Substitutions in an antibody Fv against a HEAT repeat protein

The target is a HEAT repeat domain-containing protein from the Microgenomates group: MTGEVVESSQLIQALLEAAKKEQWETVDEKLIPQLGEVNSDTAAKELLGYVSDENPNIRDVVATSFAHLRGLNPEIESGVIEAMFKMAKKDKERYPAGRAAAYLLSLEKRPGLEDRVSHALEEFKRKAIQCNWTDDLKGAIPALESILS

The starting Fv, with each chain numbered sequentially, is: VH: DVQLQESGPSLVKPSQTLSLTCSVTGDSSNIDDLSWIRKFPGNRLEYMGYVDYFGDTYYNPSLKSRISITRDTSKNQYYLDLNSVTTEDTATYYCANDNLQYWGQGTLVTVSA VL: DIVLTQSPATLSVTPGNSVSLSCRASQSIHFNLHWYQQKSHESPRLLIKFAFILESGIPSRFSGSGSGTDFTLSINSVETEDFGMYFCQQSLEDFYTFGGGTKLEIK

Structure prediction before any mutation:
Amino acid sequence: MTGEVVESSQLIQALLEAAKKEQWETVDEKLIPQLGEVNSDTAAKELLGYVSDENPNIRDVVATSFAHLRGLNPEIESGVIEAMFKMAKKDKERYPAGRAAAYLLSLEKRPGLEDRVSHALEEFKRKAIQCNWTDDLKGAIPALESILS
Amino acid sequence: DVQLQESGPSLVKPSQTLSLTCSVTGDSSNIDDLSWIRKFPGNRLEYMGYVDYFGDTYYNPSLKSRISITRDTSKNQYYLDLNSVTTEDTATYYCANDNLQYWGQGTLVTVSA
Amino acid sequence: DIVLTQSPATLSVTPGNSVSLSCRASQSIHFNLHWYQQKSHESPRLLIKFAFILESGIPSRFSGSGSGTDFTLSINSVETEDFGMYFCQQSLEDFYTFGGGTKLEIK
């Protein structure tokens, strides 16, 4: 039945469950790499339902997953971008906020977003300094080192 | 899980300050930002603003500088002050979380001489 | 300011029939549109988030569709507990706005 094609909903639910159980090696080594095999639009739509989940591990893996999706429909991508701006600004937990900031950093040269991304990352840096997040974030999310140094 | 409850006076005179409290009980880990929304007679909803986890505020421009939203984290309480009220501020006032998933029961405030 | 226009203002329906409610945004809000139900003397209740995602605990007869500027809330086989007000809300900007509402009433 399954062969080499993974149903996007089965993969997303496996990611969420592994994150809840803090099985980060499974998330990073087994499940995240499979995001290249699923329909990106379908996966993104499902993940959007969890951007405000009460569990910060869920919000972390959701933001990480968005960073690995390719070829999103522009309307869906806009929804993801807006969710990541909100998470970077408002999330009280360092890892979801940091994952969202890393996502935004990947867009810093996107036409029409440069100023907005620059402002959001400056705000994020202020929050990370105030909350003493910088050492943890540089260790866990290397992409952020350039803006947190 | 989480419960939000508004409290405060039901009658305020014009030109006074309307002051409301939102008390959060239960599992407050789901409350990052606290928003205030009001519903006018005639069923129009207006988003008033929020205070975030860090104490920073964002206000609806139409309320100009009349509005203040504050919090006391030690009491899990959030406060709305609306200055210089008129009869047009008569509404049911709600507090809600950031994504407006959890709402208080609402409290009707009448502004009348 | 993003203006949301709901139509019709009032919709009369016989239970068992299906209905569609419209929300139109003054500019593209992509999928940043949410639907609420409010019955008399109750607080608003979230039904649909991000245009099409059904909130947990909401009956499957509710569904949402649309993107950009045109959005639809559909109720298959309306039940008597469904009568009340329905509002759309946009979250593209931190300054949220609501539509004017559609009253769903028994015919």

All structures and changes in binding described here are computational predictions, not experimental observations.

The first step combines VH Y53Q with VL K49R. In the starting design, which serves as the parent, VH Y53 rests against target K92, while VL K49 lies against target G49 and hydrogen-bonds to its backbone. The modelled interaction gets weaker, and the parent is kept. The variant cannot be placed reliably on the target, and the effects of the two substitutions cannot be separated.

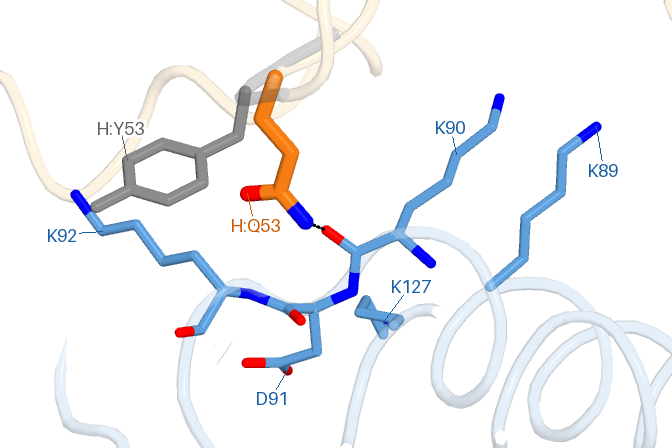
VH Y53Q near target K89, K90, D91, K92 and K127, with the old side chain gray, the new one orange and target residues blue. Only one of the repeated predictions is pictured each time, with dashes for its possible hydrogen bonds; the description keeps to bonds found in a majority of the models.

VL K49T changes only the framework lysine that meets the backbone of target G49. This greatly weakens the modelled interaction and is discarded. No dependable structure emerges, but threonine is probably too short to reach that backbone. Since the arginine variant also fared poorly, albeit with a second substitution, lysine's particular shape may matter.

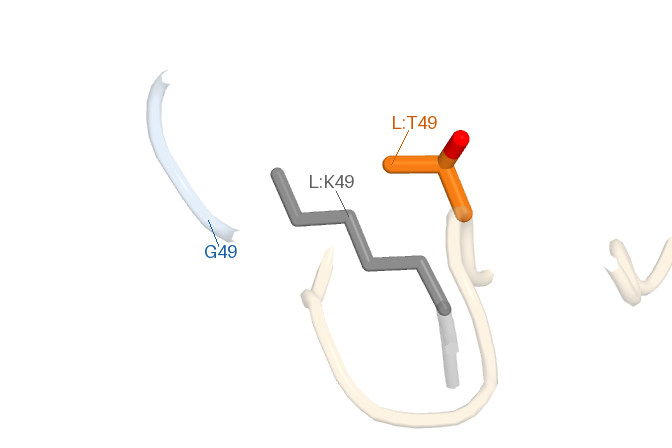
VL K49T beside target G49.

Next, VH Y50F removes the hydroxyl from a ring touching target K90, and VL F52L replaces a ring touching target K45. The result is a weaker modelled interaction, so neither is retained. The binding geometry is uncertain, leaving open whether the hydroxyl, the ring or both are missed.

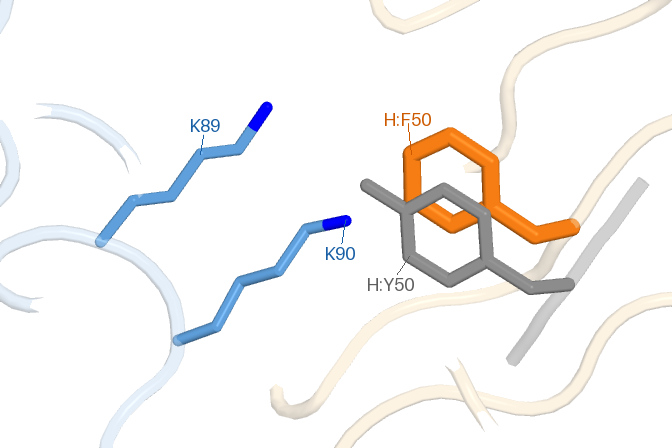
VH Y50F near target K89 and K90.

VL F52T puts a small polar residue in place of the phenylalanine against target K45. The modelled interaction is about as strong as before, and the parent stays. Threonine makes no lasting contact, but nearby VL F50 now meets target L48, which may compensate. This tolerance casts suspicion on VH Y50F in the previous step, without isolating it.

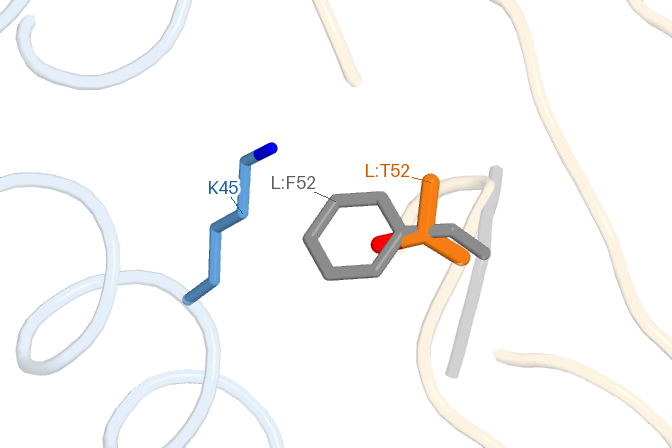
VL F52T beside target K45.

VL D94Q neutralizes a CDR-L3 aspartate that forms a salt bridge with target K89. The modelled interaction becomes much weaker, and the aspartate is kept. Although there is no trustworthy complex to inspect, loss of the charge pair is a likely cause: glutamine can hydrogen-bond to lysine but cannot balance its charge.

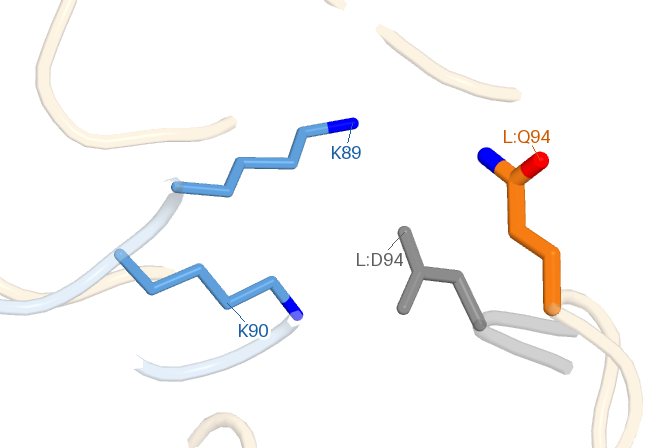
VL D94Q near target K89 and K90.

VH D32N neutralizes a CDR-H1 aspartate that lies against target K92 and forms a salt bridge with it. Here the modelled interaction gets stronger, and the variant becomes the parent. The asparagine hydrogen-bonds to the backbone of target K92, and the backbone of VL S91 gains a hydrogen bond to target K86. Meanwhile VH D98 loses its salt bridges to target K86 and K90, and VL H30 its hydrogen bond to target S78. These exchanges do not clearly explain the gain, though a neutral amide may cost less to withdraw from water than a carboxylate.

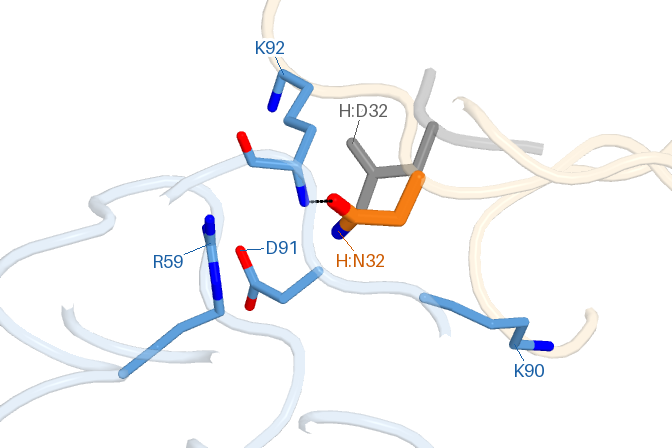
VH D32N among target R59, K90, D91 and K92.

VH Y53F takes the hydroxyl off the ring against target K92. Little changes in the strength of the modelled interaction, so tyrosine remains. Phenylalanine keeps the contact, although VH Y50 loses a hydrogen bond to target K89. The ring appears sufficient for packing against this lysine.

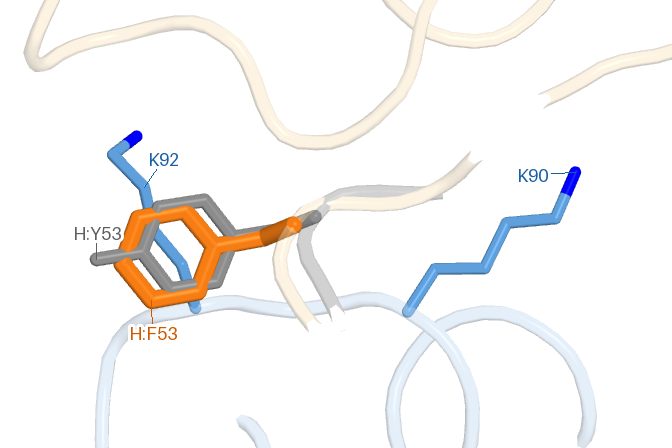
VH Y53F near target K90 and K92.

VH S29D adds a negative charge where the parent's serine has no persistent contact. The modelled interaction holds level, and the substitution is not adopted. The aspartate hydrogen-bonds to target K92 through its backbone and forms no salt bridge, which may be why the charge brings no benefit.

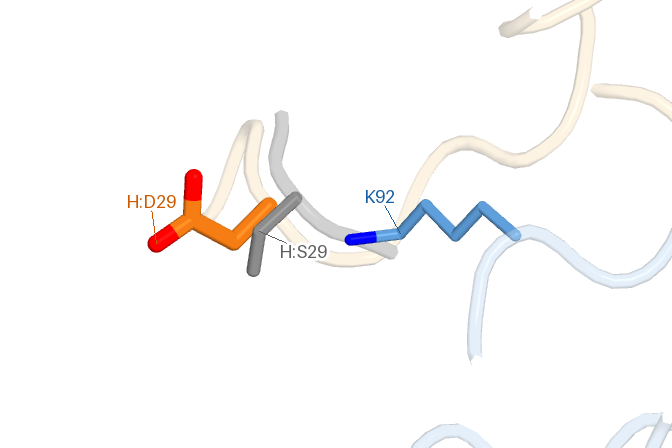
VH S29D beside target K92.

VL S91D adds a negative charge in CDR-L3, where the serine's backbone hydrogen-bonds to target K86. A stronger modelled interaction follows, and the substitution joins VH D32N in the parent. Aspartate preserves the backbone bond and adds a salt bridge to the same lysine, while VL Y96 gains a hydrogen bond to target K90. The backbone bond probably holds the lysine within easy reach of the carboxylate.

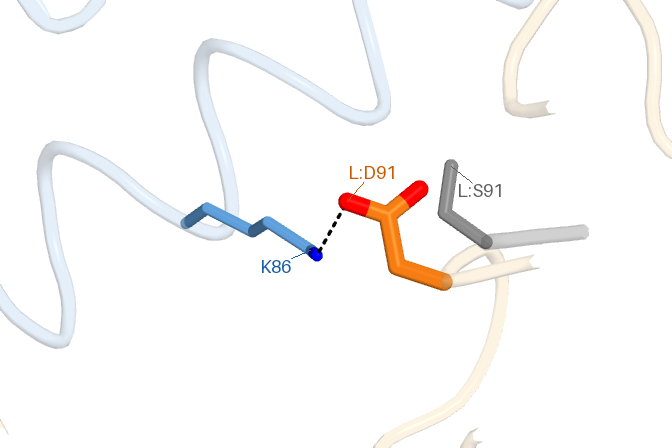
VL S91D beside target K86.

VH N30T alters a residue that only grazes target K92. It leaves the modelled interaction essentially unchanged and is set aside. Threonine's contact is just as marginal, so presumably there is little to gain or lose.

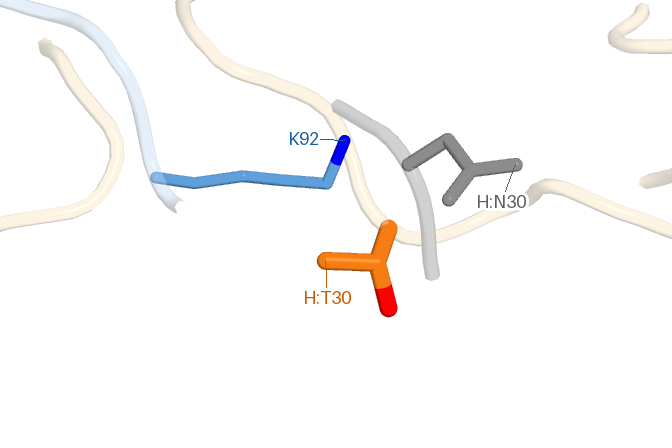
VH N30T near target K92, with the old binder superimposed on the new pose.

The next step pairs the reversion VH N32D with VL F31Y. In the current parent, VH N32 brushes target K90 and K92, and VL F31 sits against target E75 and I76. Together the substitutions weaken the modelled interaction, and both are dropped. Tyrosine keeps the ring's contacts, and aspartate touches target K92 without a salt bridge. Elsewhere, salt bridges appear from VH D56 to target R126 and from VH D98 to target K90, and VH D1 moves away from the like-charged target E54, but VH F54 loses contact with target K90 and D91. The earlier benefit of VH D32N makes the reversion a plausible cause, although the added hydroxyl may contribute.

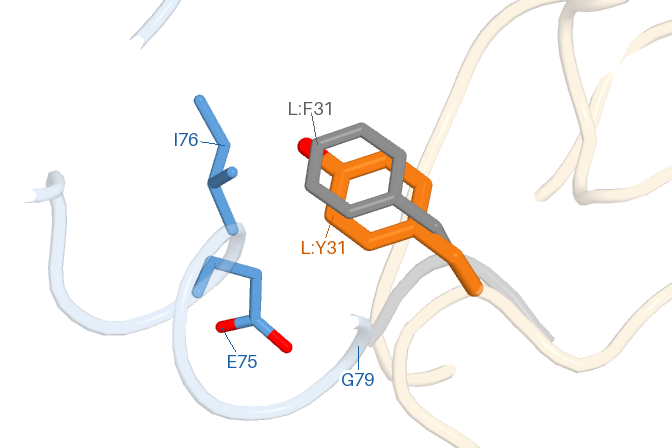
VL F31Y near target E75, I76 and G79.

VH Y53Q is now combined with VL F52Y, changing the rings against target K92 and K45, respectively. The modelled interaction comes out weaker, and the parent stands. Both new residues keep those contacts, and the tyrosine adds a hydrogen bond to the backbone of target K45. However, VH D52 loses its salt bridge to target K127, and VH F54 leaves target K90 and D91. Both variants containing VH Y53Q have lost ground, suggesting that a ring here supports CDR-H2, though neither tests it alone.

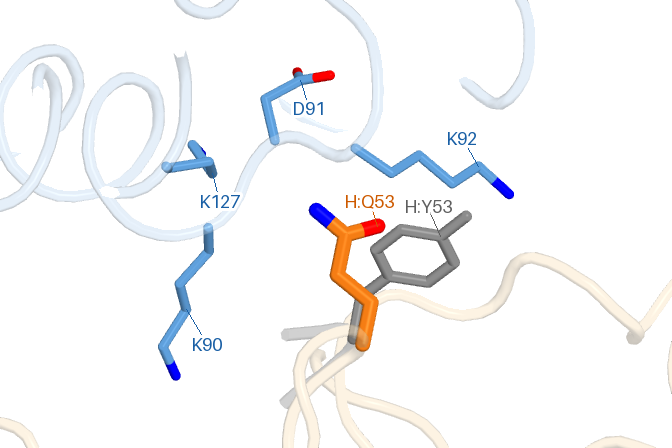
VH Y53Q near target K90, D91, K92 and K127.

VL D91T replaces the aspartate that holds target K86 by a backbone hydrogen bond and a salt bridge. The modelled interaction weakens sharply, so aspartate stays. Threonine has no stable contact with the target, and the same VH D52 and F54 contacts disappear as in the previous step. The missing charge probably matters, and threonine's branched side chain may also disturb the backbone bond that serine could make.

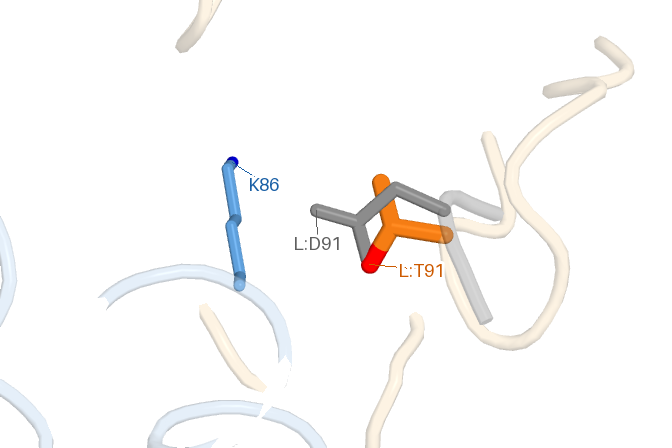
VL D91T beside target K86.

VL L92F enlarges a hydrophobic residue resting on target E82. The modelled interaction is neither appreciably stronger nor weaker, and leucine is retained. Phenylalanine rests on the same glutamate, which VL N32 now also touches. Leucine apparently covers this patch well enough.

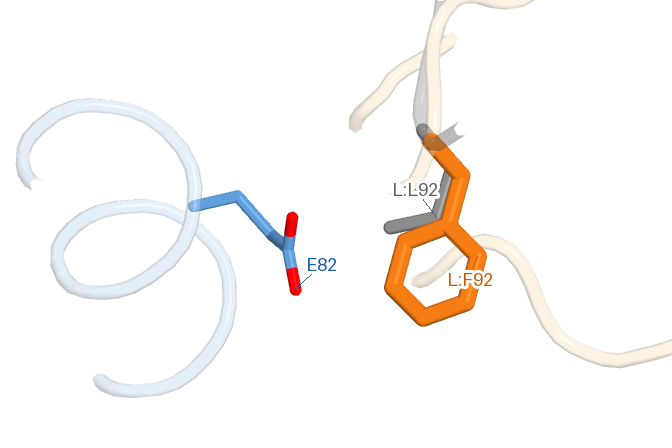
VL L92F beside target E82.

VH Q101K and VL I53S are made together. The glutamine, in CDR-H3, has no regular partner on the target, while the isoleucine lies against target L48 and G49. The modelled interaction gets stronger, and both substitutions enter the parent. The lysine forms a salt bridge with target E54, neighbouring VH Y102 settles against that glutamate, and VH D56 is no longer close to the like-charged target E123. The serine only skims target G49. The new charge pair seems the likelier source of the gain, but neither substitution is tested separately.

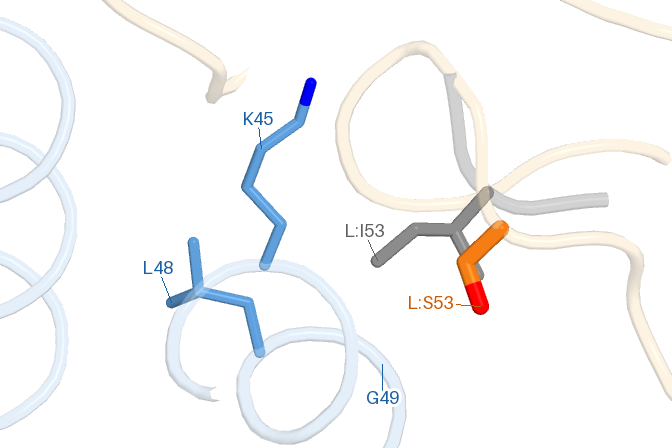
VL I53S near target K45, L48 and G49.

VH S29I introduces a bulky hydrophobic residue where the serine's backbone now hydrogen-bonds to target K92. There is no clear change in the strength of the modelled interaction, and the parent is kept. Isoleucine scarcely reaches that lysine. VH N32 also loses its hydrogen bond to it, VH D33 its salt bridge to target K90, and VH D98 approaches the like-charged target E54. In return, VH Y50 hydrogen-bonds to target K90, while VL H30 shifts its packing from target E75 to E82. The contacts do not readily explain why the outcome is neutral.

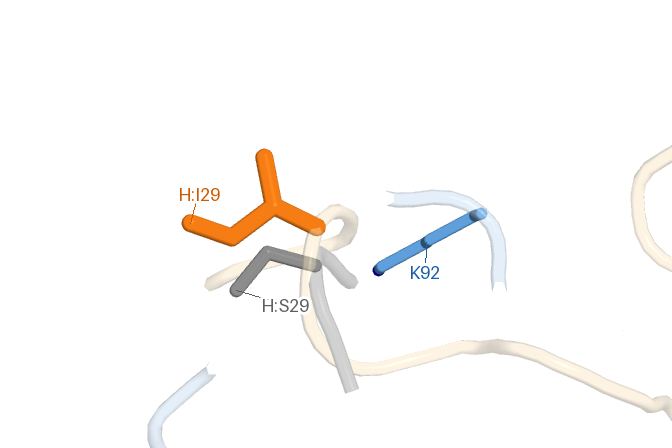
VH S29I beside target K92.

The best design overall carries VH D32N/Q101K and VL I53S/S91D. Its interface is predicted with confidence, and its modelled interaction is much stronger than that of the starting Fv. Its sequence is: VH: DVQLQESGPSLVKPSQTLSLTCSVTGDSSNINDLSWIRKFPGNRLEYMGYVDYFGDTYYNPSLKSRISITRDTSKNQYYLDLNSVTTEDTATYYCANDNLKYWGQGTLVTVSA VL: DIVLTQSPATLSVTPGNSVSLSCRASQSIHFNLHWYQQKSHESPRLLIKFAFSLESGIPSRFSGSGSGTDFTLSINSVETEDFGMYFCQQDLEDFYTFGGGTKLEIK

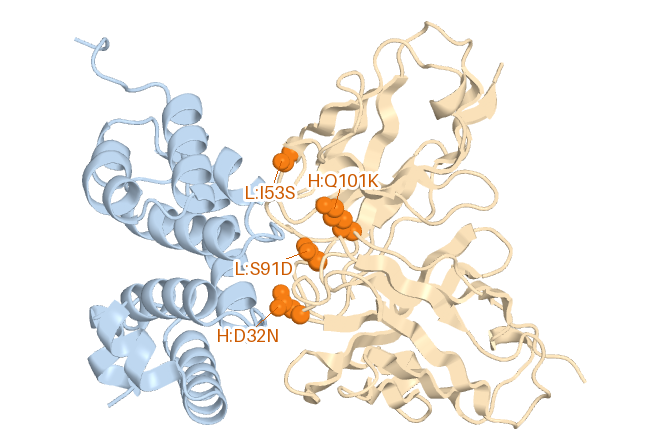
The final complex, with the target pale blue, the binder pale orange and side chains that differ from the start as orange spheres.

Against this target, the predictions favor precisely placed charges. The clearest requirements are acidic side chains at VL 91 and VL 94, facing target K86 and K89, together with lysine at VL 49, reaching the backbone of target G49. Lysine at VH 101, opposite target E54, also appears useful, on the evidence of a paired substitution. Near target K92, neutral asparagine is preferred to aspartate at VH 32, and either tyrosine or phenylalanine serves at VH 53. More tentatively, the predictions favor keeping tyrosine at VH 50 and phenylalanine at VL 31.

VH 29, VH 30, VL 52 and VL 92 tolerate the single substitutions tried. The changes to avoid are shortening VL K49, neutralizing VL D91 or D94 and, probably, removing the ring at VH 53. Although the site is rich in lysine, the predictions do not reward negative charge everywhere: it helps opposite target K86 and K89, but not at the positions tried beside target K92.